The target was a bacterial transcriptional regulator, or possibly one domain of it. Its site combined helices, strands and loops, with many aromatic and aliphatic side chains and several charged ones.

Target sequence: MGDFEVTRRTTIAADPARIHGFIDNFRQWRLWSPWEDADPQLARTYTGPESGLGARYTWRGNRKAGAGAMEIKADAEREIGIELVFEKPFKATNFVTFTLTPTAGGTEVTWRMTGTHSGLMGMLGKVFPIDNLIGKDFDKGLARLKTIAESA

Starting antibody Fv: VH: EVQLLESGPELVRLGASVKVSCKASGYTDDYYLMYWVKQSHGKSLEWIGYILPYNGKTSYNQKFKGKATLTVDKSSSTAFMHLNSLTSEDSAVYYCARLIPPTFFKELIIYWGQGTSVTVSS VL: DIVMTQAAPSVPVTPGESVSISCRSSKSVLNENEINLLYWFLQRPGQSPQLLIYRADVRASGVPDRFSGSGSGTAFTLRISKVEAEDVGVYYCMQTLEKPWTFGGGTKLDVK

A model of the two together, with the target as the first chain:
């Protein structure tokens, strides 16, 4: 069981299939992910299928950014499951799910992550509201995803 | 970038109180803690406690419970440390520090104030 | 309370040489995820402390590569390769595994 859970939602005026395409292809994450702002010099490697089940993204930074990987472990019409593994400076496994729920005005996108905050912040994880710290990044990413999904 | 500016030196009488301020300028994250450190002349650093501005929650080193009270004014981005019932043992330099916790792609950052000298005279 | 001990109060060094500074804790500072909650600070003369290392071995932003941290559990080392004149000051270790957060007694780097 993970030590924390973070969930954020937004409604996007676009079909689930269009939104799904921005999530199931890690190359597309550069357009919306909040984490793409943090280190523009990250080395990125994409392996496996271009999109969907088994698509894999590995990042490797300098001494400050560390290293890790994401892999799509489940890919359904309305749900995408991602395993997020940190390798350096510490090892941690986190699980990410995007759920796409049709609505009258478009699609409700739910971004959920579970994991351990001890490996992320050590003792500070017991002091800080991990949900809010990570959730702000999720809100930012979902807002960007909304913008790009609604633009075309 | 954040700069922390502490209030100026304090000369105070035995038994009096003092309030040290620590004002932040520049970018401010929503989630950080402020902590305070005492450094007596020629001695090491002692952690006094911290305060979490987002909810006002505090945690104190037991040694300073009853001696120090930590507060924040979010509207002015200023943290305060109140020391009561001053003795000569309270004479020291007091630092404020702002700790911004790491996340997946964010490093840990600590900013320090320049220090406030408190001198307790008889 | 976890006691942090820096056995050497001072370490002499010649510019260009390497030096190691030791820190021991009375109790392991390794958390349940095998992360050492151990920090190194430098306080230069007349200045506030500055963070050098966190998690025992991660350099903080802007810290030169000549600084490195190592160790785990109860024994930790800060290494400075090719010491420069600007490295003069007092080096402190600190733990945040348990409250109160505690500092070592400091080790002065005495550049000759």
């Amino acid at each position: 069981m993970g030590d924390f859970e973070v969930t954020r939602r937004t409604t996007i005026a676009a079909d689930p299939a269009r939104i799904h395409g921005f999530i199931d292809n890690f190359r597309q994450w550069r357009l919306w992910s909040p984490w793409e702002d943090a280190d523009p010099q990250l080395a990125r490697t994409y392996t496996g299928p271009e999109s969907g089940l088994g698509a894999r993204y590995t990042w490797r930074g300098n001494r400050k950014a560390g290293a890790g990987a994401m892999e799509i472990k489940a890919d359904a019409e309305r749900e995408i499951g991602i395993e997020l593994v940190f390798e350096k400076p510490f090892k941690a496994t986190n699980f990410v799910t995007f759920t796409l729920t049709p609505t009258a005005g478009g699609t409700e996108v739910t971004w959920r992550m579970t994991g351990t905050h001890s490996g992320l912040m050590g003792m500070l994880g017991k002091v800080f509201p991990i949900d809010n710290l990570i959730g702000k990044d999720f809100d930012k990413g979902l807002a960007r995803l909304k913008t790009i999904a609604e633009s075309a | 970038e954040v700069q922390l500016l502490e209030s100026g030196p304090e000369l105070v009488r035995l038994g009096a109180s003092v309030k040290v301020s620590c004002k932040a300028s520049g970018y401010t994250d929503d989630y950080y803690l402020m902590y305070w450190v005492k450094q007596s002349h020629g001695k090491s650093l002692e952690w006094i406690g911290y305060i979490l501005p987002y909810n006002g929650k505090t945690s104190y080193n037991q040694k300073f419970k009853g001696k120090a009270t930590l507060t924040v004014d979010k509207s002015s981005s200023t943290a305060f440390m109140h020391l009561n019932s001053l003795t000569s043992e309270d004479s020291a330099v007091y630092y404020c520090a702002r700790l911004i916790p790491p996340t997946f792609f964010k490093e840990l950052i600590i900013y320090w104030g320049q220090g406030t000298s408190v001198t307790v005279s008889s | 309370d976890i006691v942090m001990t820096q056995a050497a109060p001072s370490v002499p060094v010649t510019p260009g040489e390497s030096v190691s500074i030791s820190c021991r804790s009375s109790k392991s500072v390794l958390n349940e995820n095998e992360i050492n909650l151990l920090y190194w600070f430098l306080q230069r003369p007349g200045q506030s402390p500055q963070l050098l290392i966190y998690r025992a071995d991660v350099r903080a932003s802007g810290v030169p590569d000549r600084f490195s941290g190592s160790g785990s559990g109860t024994a930790f080392t800060l290494r400075i390769s090719k010491v420069e004149a600007e490295d003069v000051g007092v080096y402190y270790c600190m733990q945040t595994l348990e409250k109160p957060w505690t500092f070592g007694g400091g080790t002065k780097l005495d550049v000759k």

All structures and effects on binding described here were computed, not measured. Residues are numbered sequentially along each chain, and the antibody's are marked heavy-chain or light-chain. Each mutant was made from and compared with the reference, the best design up to that point.

## Heavy-chain Tyr32

Mutating heavy-chain tyrosine 32 to methionine left predicted affinity essentially unchanged. Both side chains only grazed target Phe128, suggesting that the ring contributed little. New contacts elsewhere, including heavy-chain Phe105 against target Ala65, brought no net benefit, and the starting design remained the reference.

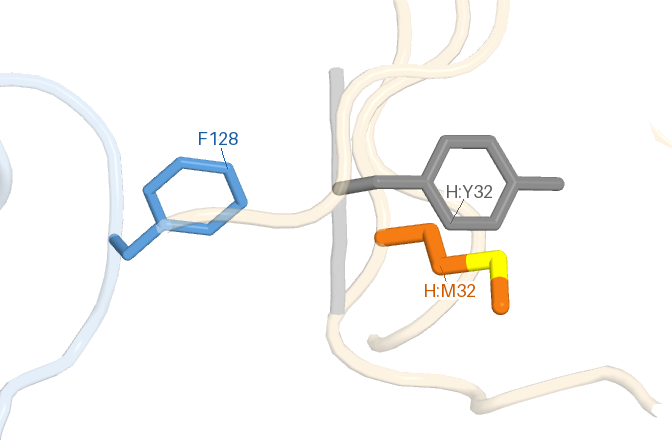
Heavy-chain tyrosine 32 (gray) to methionine (orange), with target Phe128 in blue. Only one of the repeated predictions is pictured each time, with dashes for its possible hydrogen bonds; the description keeps to bonds found in a majority of the models.

## Heavy-chain Leu99

Changing heavy-chain leucine 99 to glutamate was predicted to destabilize the complex severely. The leucine, in CDR-H3, had rested against target Phe128, whereas the mutant could not be placed reliably on the target. A carboxylate probably paid too much for shedding water beside a nonpolar ring.

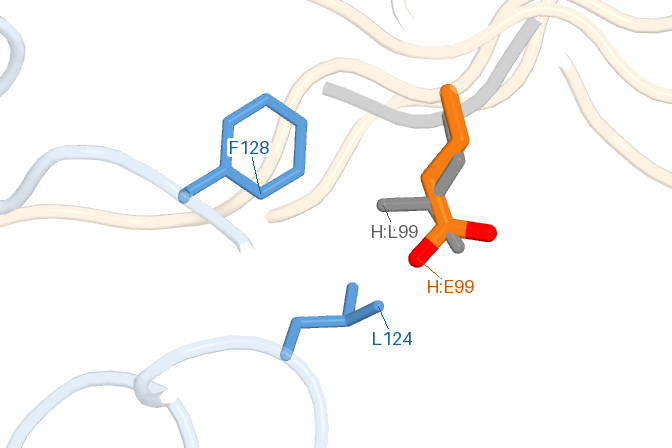
Heavy-chain leucine 99 to glutamate, with target Leu124 and Phe128.

## Heavy-chain Tyr50 and Leu52, light-chain Arg55

Heavy-chain tyrosine 50 to histidine, heavy-chain leucine 52 to valine and light-chain arginine 55 to phenylalanine together gave a poorer predicted binder. The tyrosine had touched target Val127, the leucine had covered target Val127 and Phe128, and the arginine had hydrogen-bonded to the backbone of target Leu120. No dependable binding mode emerged. Smaller side chains may have loosened the packing, and phenylalanine cannot donate that hydrogen bond, but the effects could not be separated.

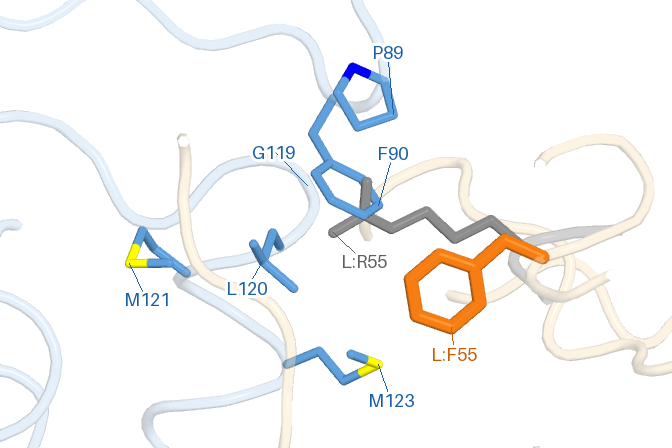
Light-chain arginine 55 to phenylalanine, with target residues including Phe90, Gly119 and Leu120.

## Heavy-chain Tyr31 and Lys106, light-chain Leu37

Combining heavy-chain tyrosine 31 to phenylalanine, heavy-chain lysine 106 to glutamate and light-chain leucine 37 to phenylalanine was expected to reduce affinity sharply. In the reference, the tyrosine hydrogen-bonded to target Asn132, the lysine formed a salt bridge with target Asp137, and the leucine lay against target Met123. The mutant's position was uncertain. Repulsion from the aspartate was a plausible cause, though the missing hydroxyl or the added light-chain bulk could also have mattered.

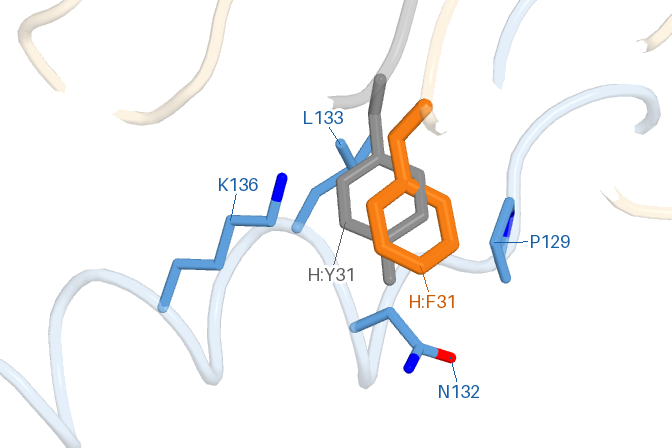
Heavy-chain tyrosine 31 to phenylalanine, with target Pro129, Asn132, Leu133 and Lys136.

## Light-chain Ile35

Mutating light-chain isoleucine 35 to valine was expected to enhance affinity, and this mutant became the reference. Isoleucine had pressed against target Gly119, which valine, one carbon shorter, scarcely reached. Meanwhile, heavy-chain Phe105 gained contact with target Ala65, and heavy-chain Leu99 lost contact with target Phe128. The smaller residue may have let the antibody settle differently, but the contacts offered no clear explanation.

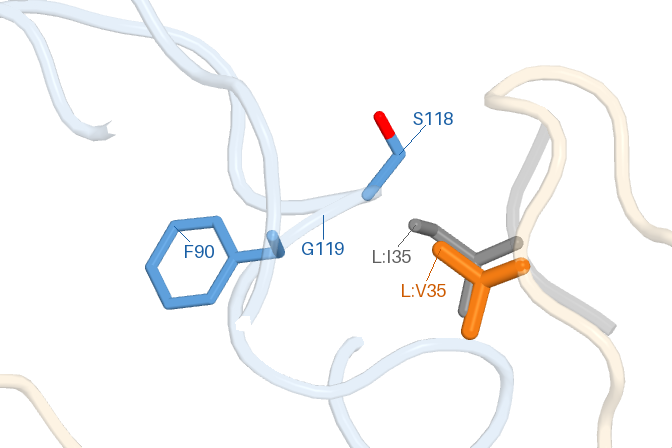
Light-chain isoleucine 35 to valine, with target Phe90, Ser118 and Gly119.

## Heavy-chain Phe105

Heavy-chain phenylalanine 105 to glycine produced a far poorer predicted binder. The ring, in CDR-H3, had nestled among target Trp35, Ala38, Trp59, Ala65 and Phe86, while glycine merely brushed target Lys64 and Ala65. Neighbouring heavy-chain Phe104 also lost contact with target Phe90. Removing the ring probably emptied a hydrophobic pocket and may have made the loop more flexible.

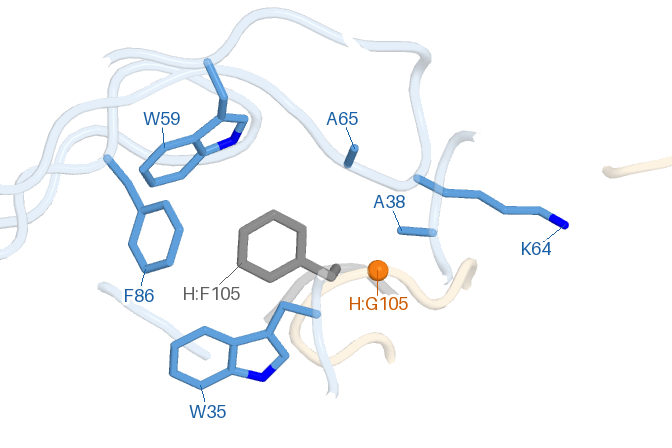
Heavy-chain phenylalanine 105 to glycine, with target residues including Trp35, Trp59 and Phe86.

## Heavy-chain Tyr31 and Tyr50, light-chain Asn33

Heavy-chain tyrosine 31 to glycine, heavy-chain tyrosine 50 to isoleucine and light-chain asparagine 33 to aspartate were jointly predicted to destabilize the complex greatly. The first tyrosine had spanned target Pro129, Asn132, Leu133 and Lys136, the second had met target Val127, and the asparagine had hydrogen-bonded to target Ser118. Glycine could not supply a tyrosine's broad surface, but with simultaneous changes and no trustworthy structure, no single mutation could be blamed.

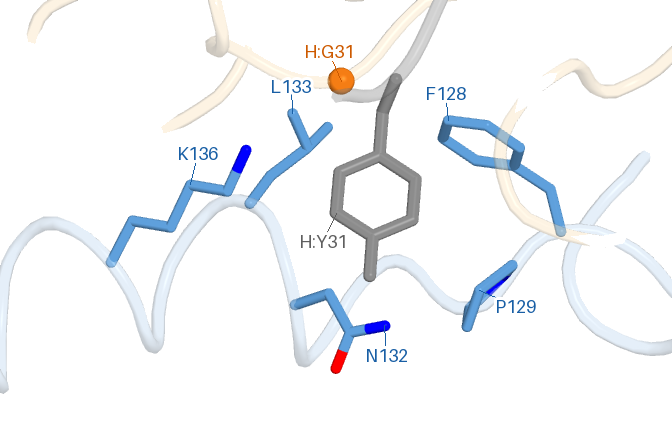
Heavy-chain tyrosine 31 to glycine, with target Phe128, Pro129, Asn132, Leu133 and Lys136.

## Heavy-chain Tyr32, Leu33 and Leu52

The heavy-chain mutations tyrosine 32 to arginine, leucine 33 to tyrosine and leucine 52 to isoleucine were together expected to reduce affinity substantially. All the original residues had bordered target Phe128, the leucines closely and the tyrosine loosely. How the mutant would sit remained unresolved. Added charge, greater bulk and altered branching may have spoiled the fit around that ring.

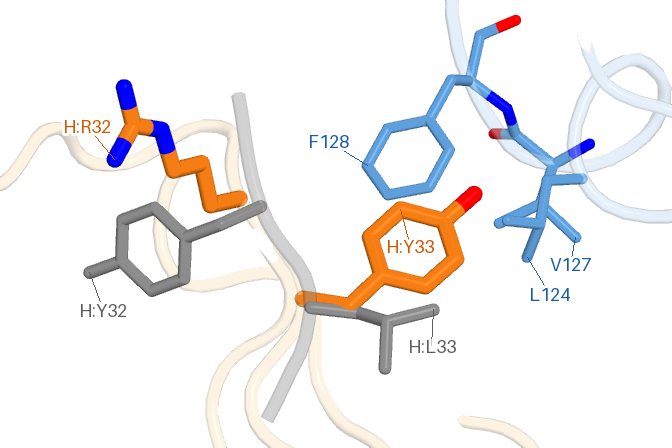
Heavy-chain leucine 33 to tyrosine and tyrosine 32 to arginine, overlaid on the reference's pose, with target Leu124, Val127 and Phe128.

## Light-chain Asn33

Changing light-chain asparagine 33 to glutamine gave a much poorer predicted binder. Asparagine had touched and hydrogen-bonded to target Ser118. The longer glutamine lay against target His117, Ser118 and Gly119 without that bond, and light-chain Val35 gained contact with target Gly119. Broader contact was therefore no guarantee of improvement, perhaps because the longer amide fitted poorly in this version of CDR-L1.

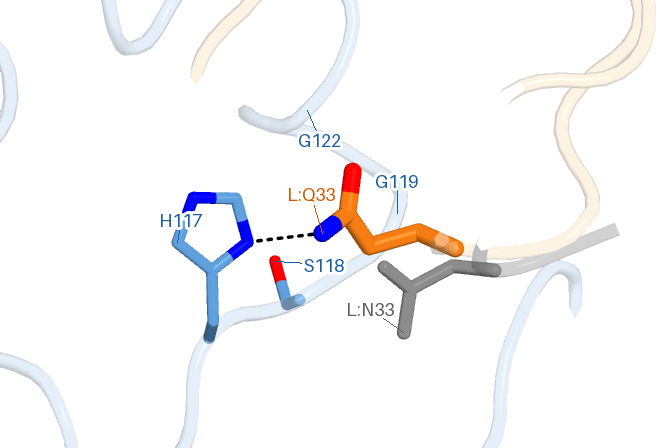
Light-chain asparagine 33 to glutamine, with the reference overlaid on the mutant's pose beside target His117, Ser118, Gly119 and Gly122.

## Heavy-chain Tyr50

Heavy-chain tyrosine 50 to methionine was predicted to destabilize the complex strongly. Methionine still met target Val127, as tyrosine had. Elsewhere, light-chain Asn33 lost its hydrogen bond to target Ser118, and light-chain Asn31 reached target Gly122. These shifts did not readily explain so large a loss. A need for tyrosine's broad, rigid ring would fit this result and the earlier combinations containing histidine or isoleucine.

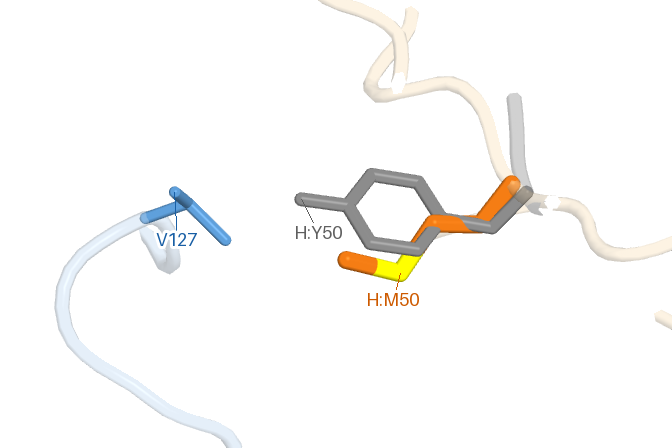
Heavy-chain tyrosine 50 to methionine, with target Val127.

## Light-chain Leu37

Mutating light-chain leucine 37 to aspartate was predicted to stabilize the complex, and it joined light-chain Val35 in the reference. Aspartate kept leucine's contact with target Met123 and added a hydrogen bond to its backbone. A short carboxylate suits an exposed backbone amide, which probably explained the gain. Heavy-chain Leu99, heavy-chain Pro102 and light-chain Val35 also gained contact with target Phe128, Met121 and Gly122, respectively. Light-chain Asn33 lost its hydrogen bond to target Ser118, so that bond appeared dispensable.

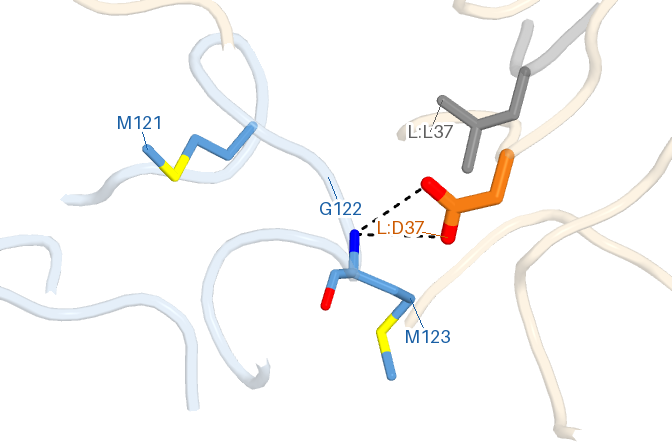
Light-chain leucine 37 to aspartate, with target Met121, Gly122 and Met123.

## Heavy-chain Pro102 and Phe104, light-chain Asn31

Heavy-chain proline 102 to asparagine, heavy-chain phenylalanine 104 to methionine and light-chain asparagine 31 to isoleucine yielded a far poorer predicted binder. The proline had touched target Met121 and the light-chain asparagine target Met123, while the phenylalanine had sat among target Phe4, Phe86, Phe90, Met113, Leu120 and Ile134. No reliable arrangement was found for the mutant. Lost loop rigidity and aromatic packing were plausible causes, though neither was tested alone.

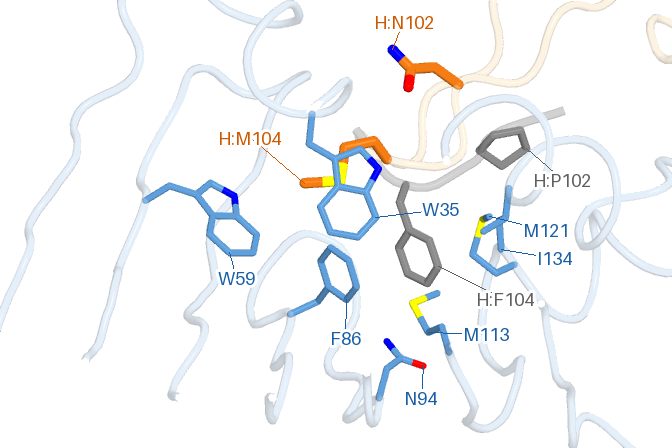
Heavy-chain phenylalanine 104 to methionine and proline 102 to asparagine, with target residues including Phe86, Met113, Met121 and Ile134.

## Light-chain Asn31, Asn33 and Arg59

Together, the light-chain mutations asparagine 31 to methionine, asparagine 33 to glutamine and arginine 59 to glutamine were expected to enhance affinity, and all were carried forward. Light-chain Met31 kept the contact with target Met123 and added target Gly122. Light-chain Gln59 hydrogen-bonded to target Arg63, replacing a probably repulsive pairing of positive charges.

Light-chain Gln33 made no lasting target contact, while light-chain Glu32 took over target Ser118 and hydrogen-bonded to it. Since glutamine at light-chain position 33 had fared badly alone, it may simply have been tolerated in these new surroundings. The gain could be credited only to the combination.

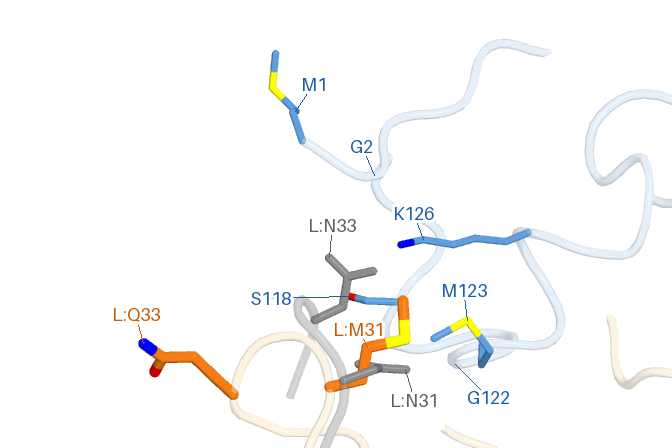
Light-chain asparagine 31 to methionine and asparagine 33 to glutamine, with target residues including Ser118, Gly122 and Met123.

## Light-chain Ala60

Light-chain alanine 60 to glutamine gave a comparable predicted binder and was not retained. Both residues hydrogen-bonded to target Arg63 through their backbone, which probably made the side chain unimportant. Light-chain Glu32 lost its packing against target Ser118 at no evident cost.

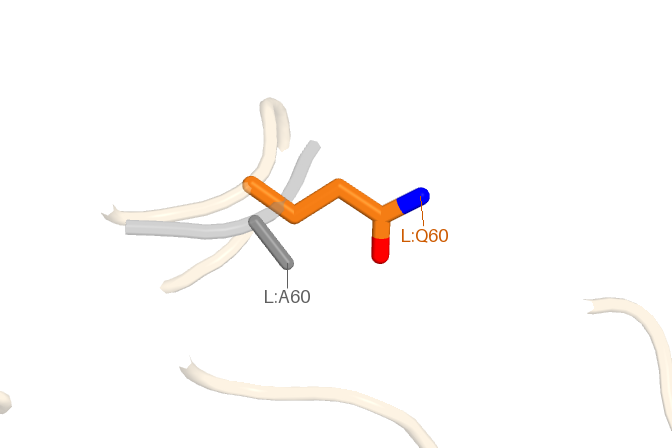
Light-chain alanine 60 to glutamine, with no target residue near enough to be drawn.

## The resulting design

The best design was a far better predicted binder than the start, with a confidently modelled interface. Its mutations were all in the light chain: asparagine 31 to methionine, asparagine 33 to glutamine, isoleucine 35 to valine, leucine 37 to aspartate and arginine 59 to glutamine.

Final sequence: VH: EVQLLESGPELVRLGASVKVSCKASGYTDDYYLMYWVKQSHGKSLEWIGYILPYNGKTSYNQKFKGKATLTVDKSSSTAFMHLNSLTSEDSAVYYCARLIPPTFFKELIIYWGQGTSVTVSS VL: DIVMTQAAPSVPVTPGESVSISCRSSKSVLMEQEVNDLYWFLQRPGQSPQLLIYRADVQASGVPDRFSGSGSGTAFTLRISKVEAEDVGVYYCMQTLEKPWTFGGGTKLDVK

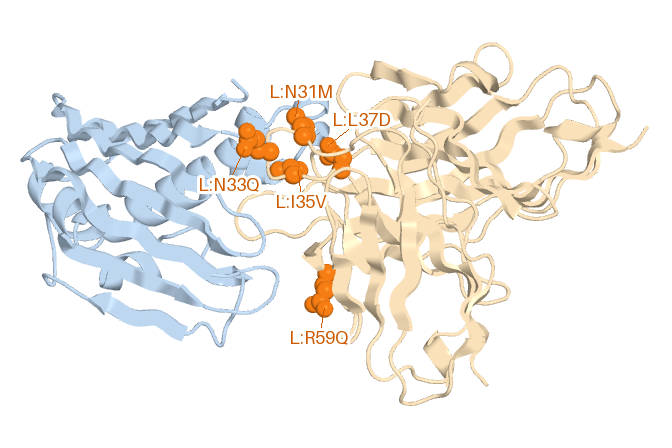
The whole final complex, with the target pale blue, the antibody pale orange and the mutated side chains as orange spheres.

The predictions favored preserving the heavy chain's hydrophobic contacts: aromatic Phe104 and Phe105 in the pocket around target Phe86, tyrosines at heavy-chain positions 31 and 50, and leucines around target Phe128. The best design also kept salt bridges from heavy-chain Asp30 and Lys106 to target Lys136 and Asp137, respectively.

In the light chain, they favored the smaller valine at position 35 and a short hydrogen-bond acceptor at 37, facing the backbone of target Met123. Methionine at light-chain 31 and a neutral amide at 59, beside target Arg63, were supported only within a combination. The predictions argued against removing the rings of heavy-chain Phe105 or Tyr50, putting a negative charge against target Phe128, and lengthening light-chain Asn33 on its own.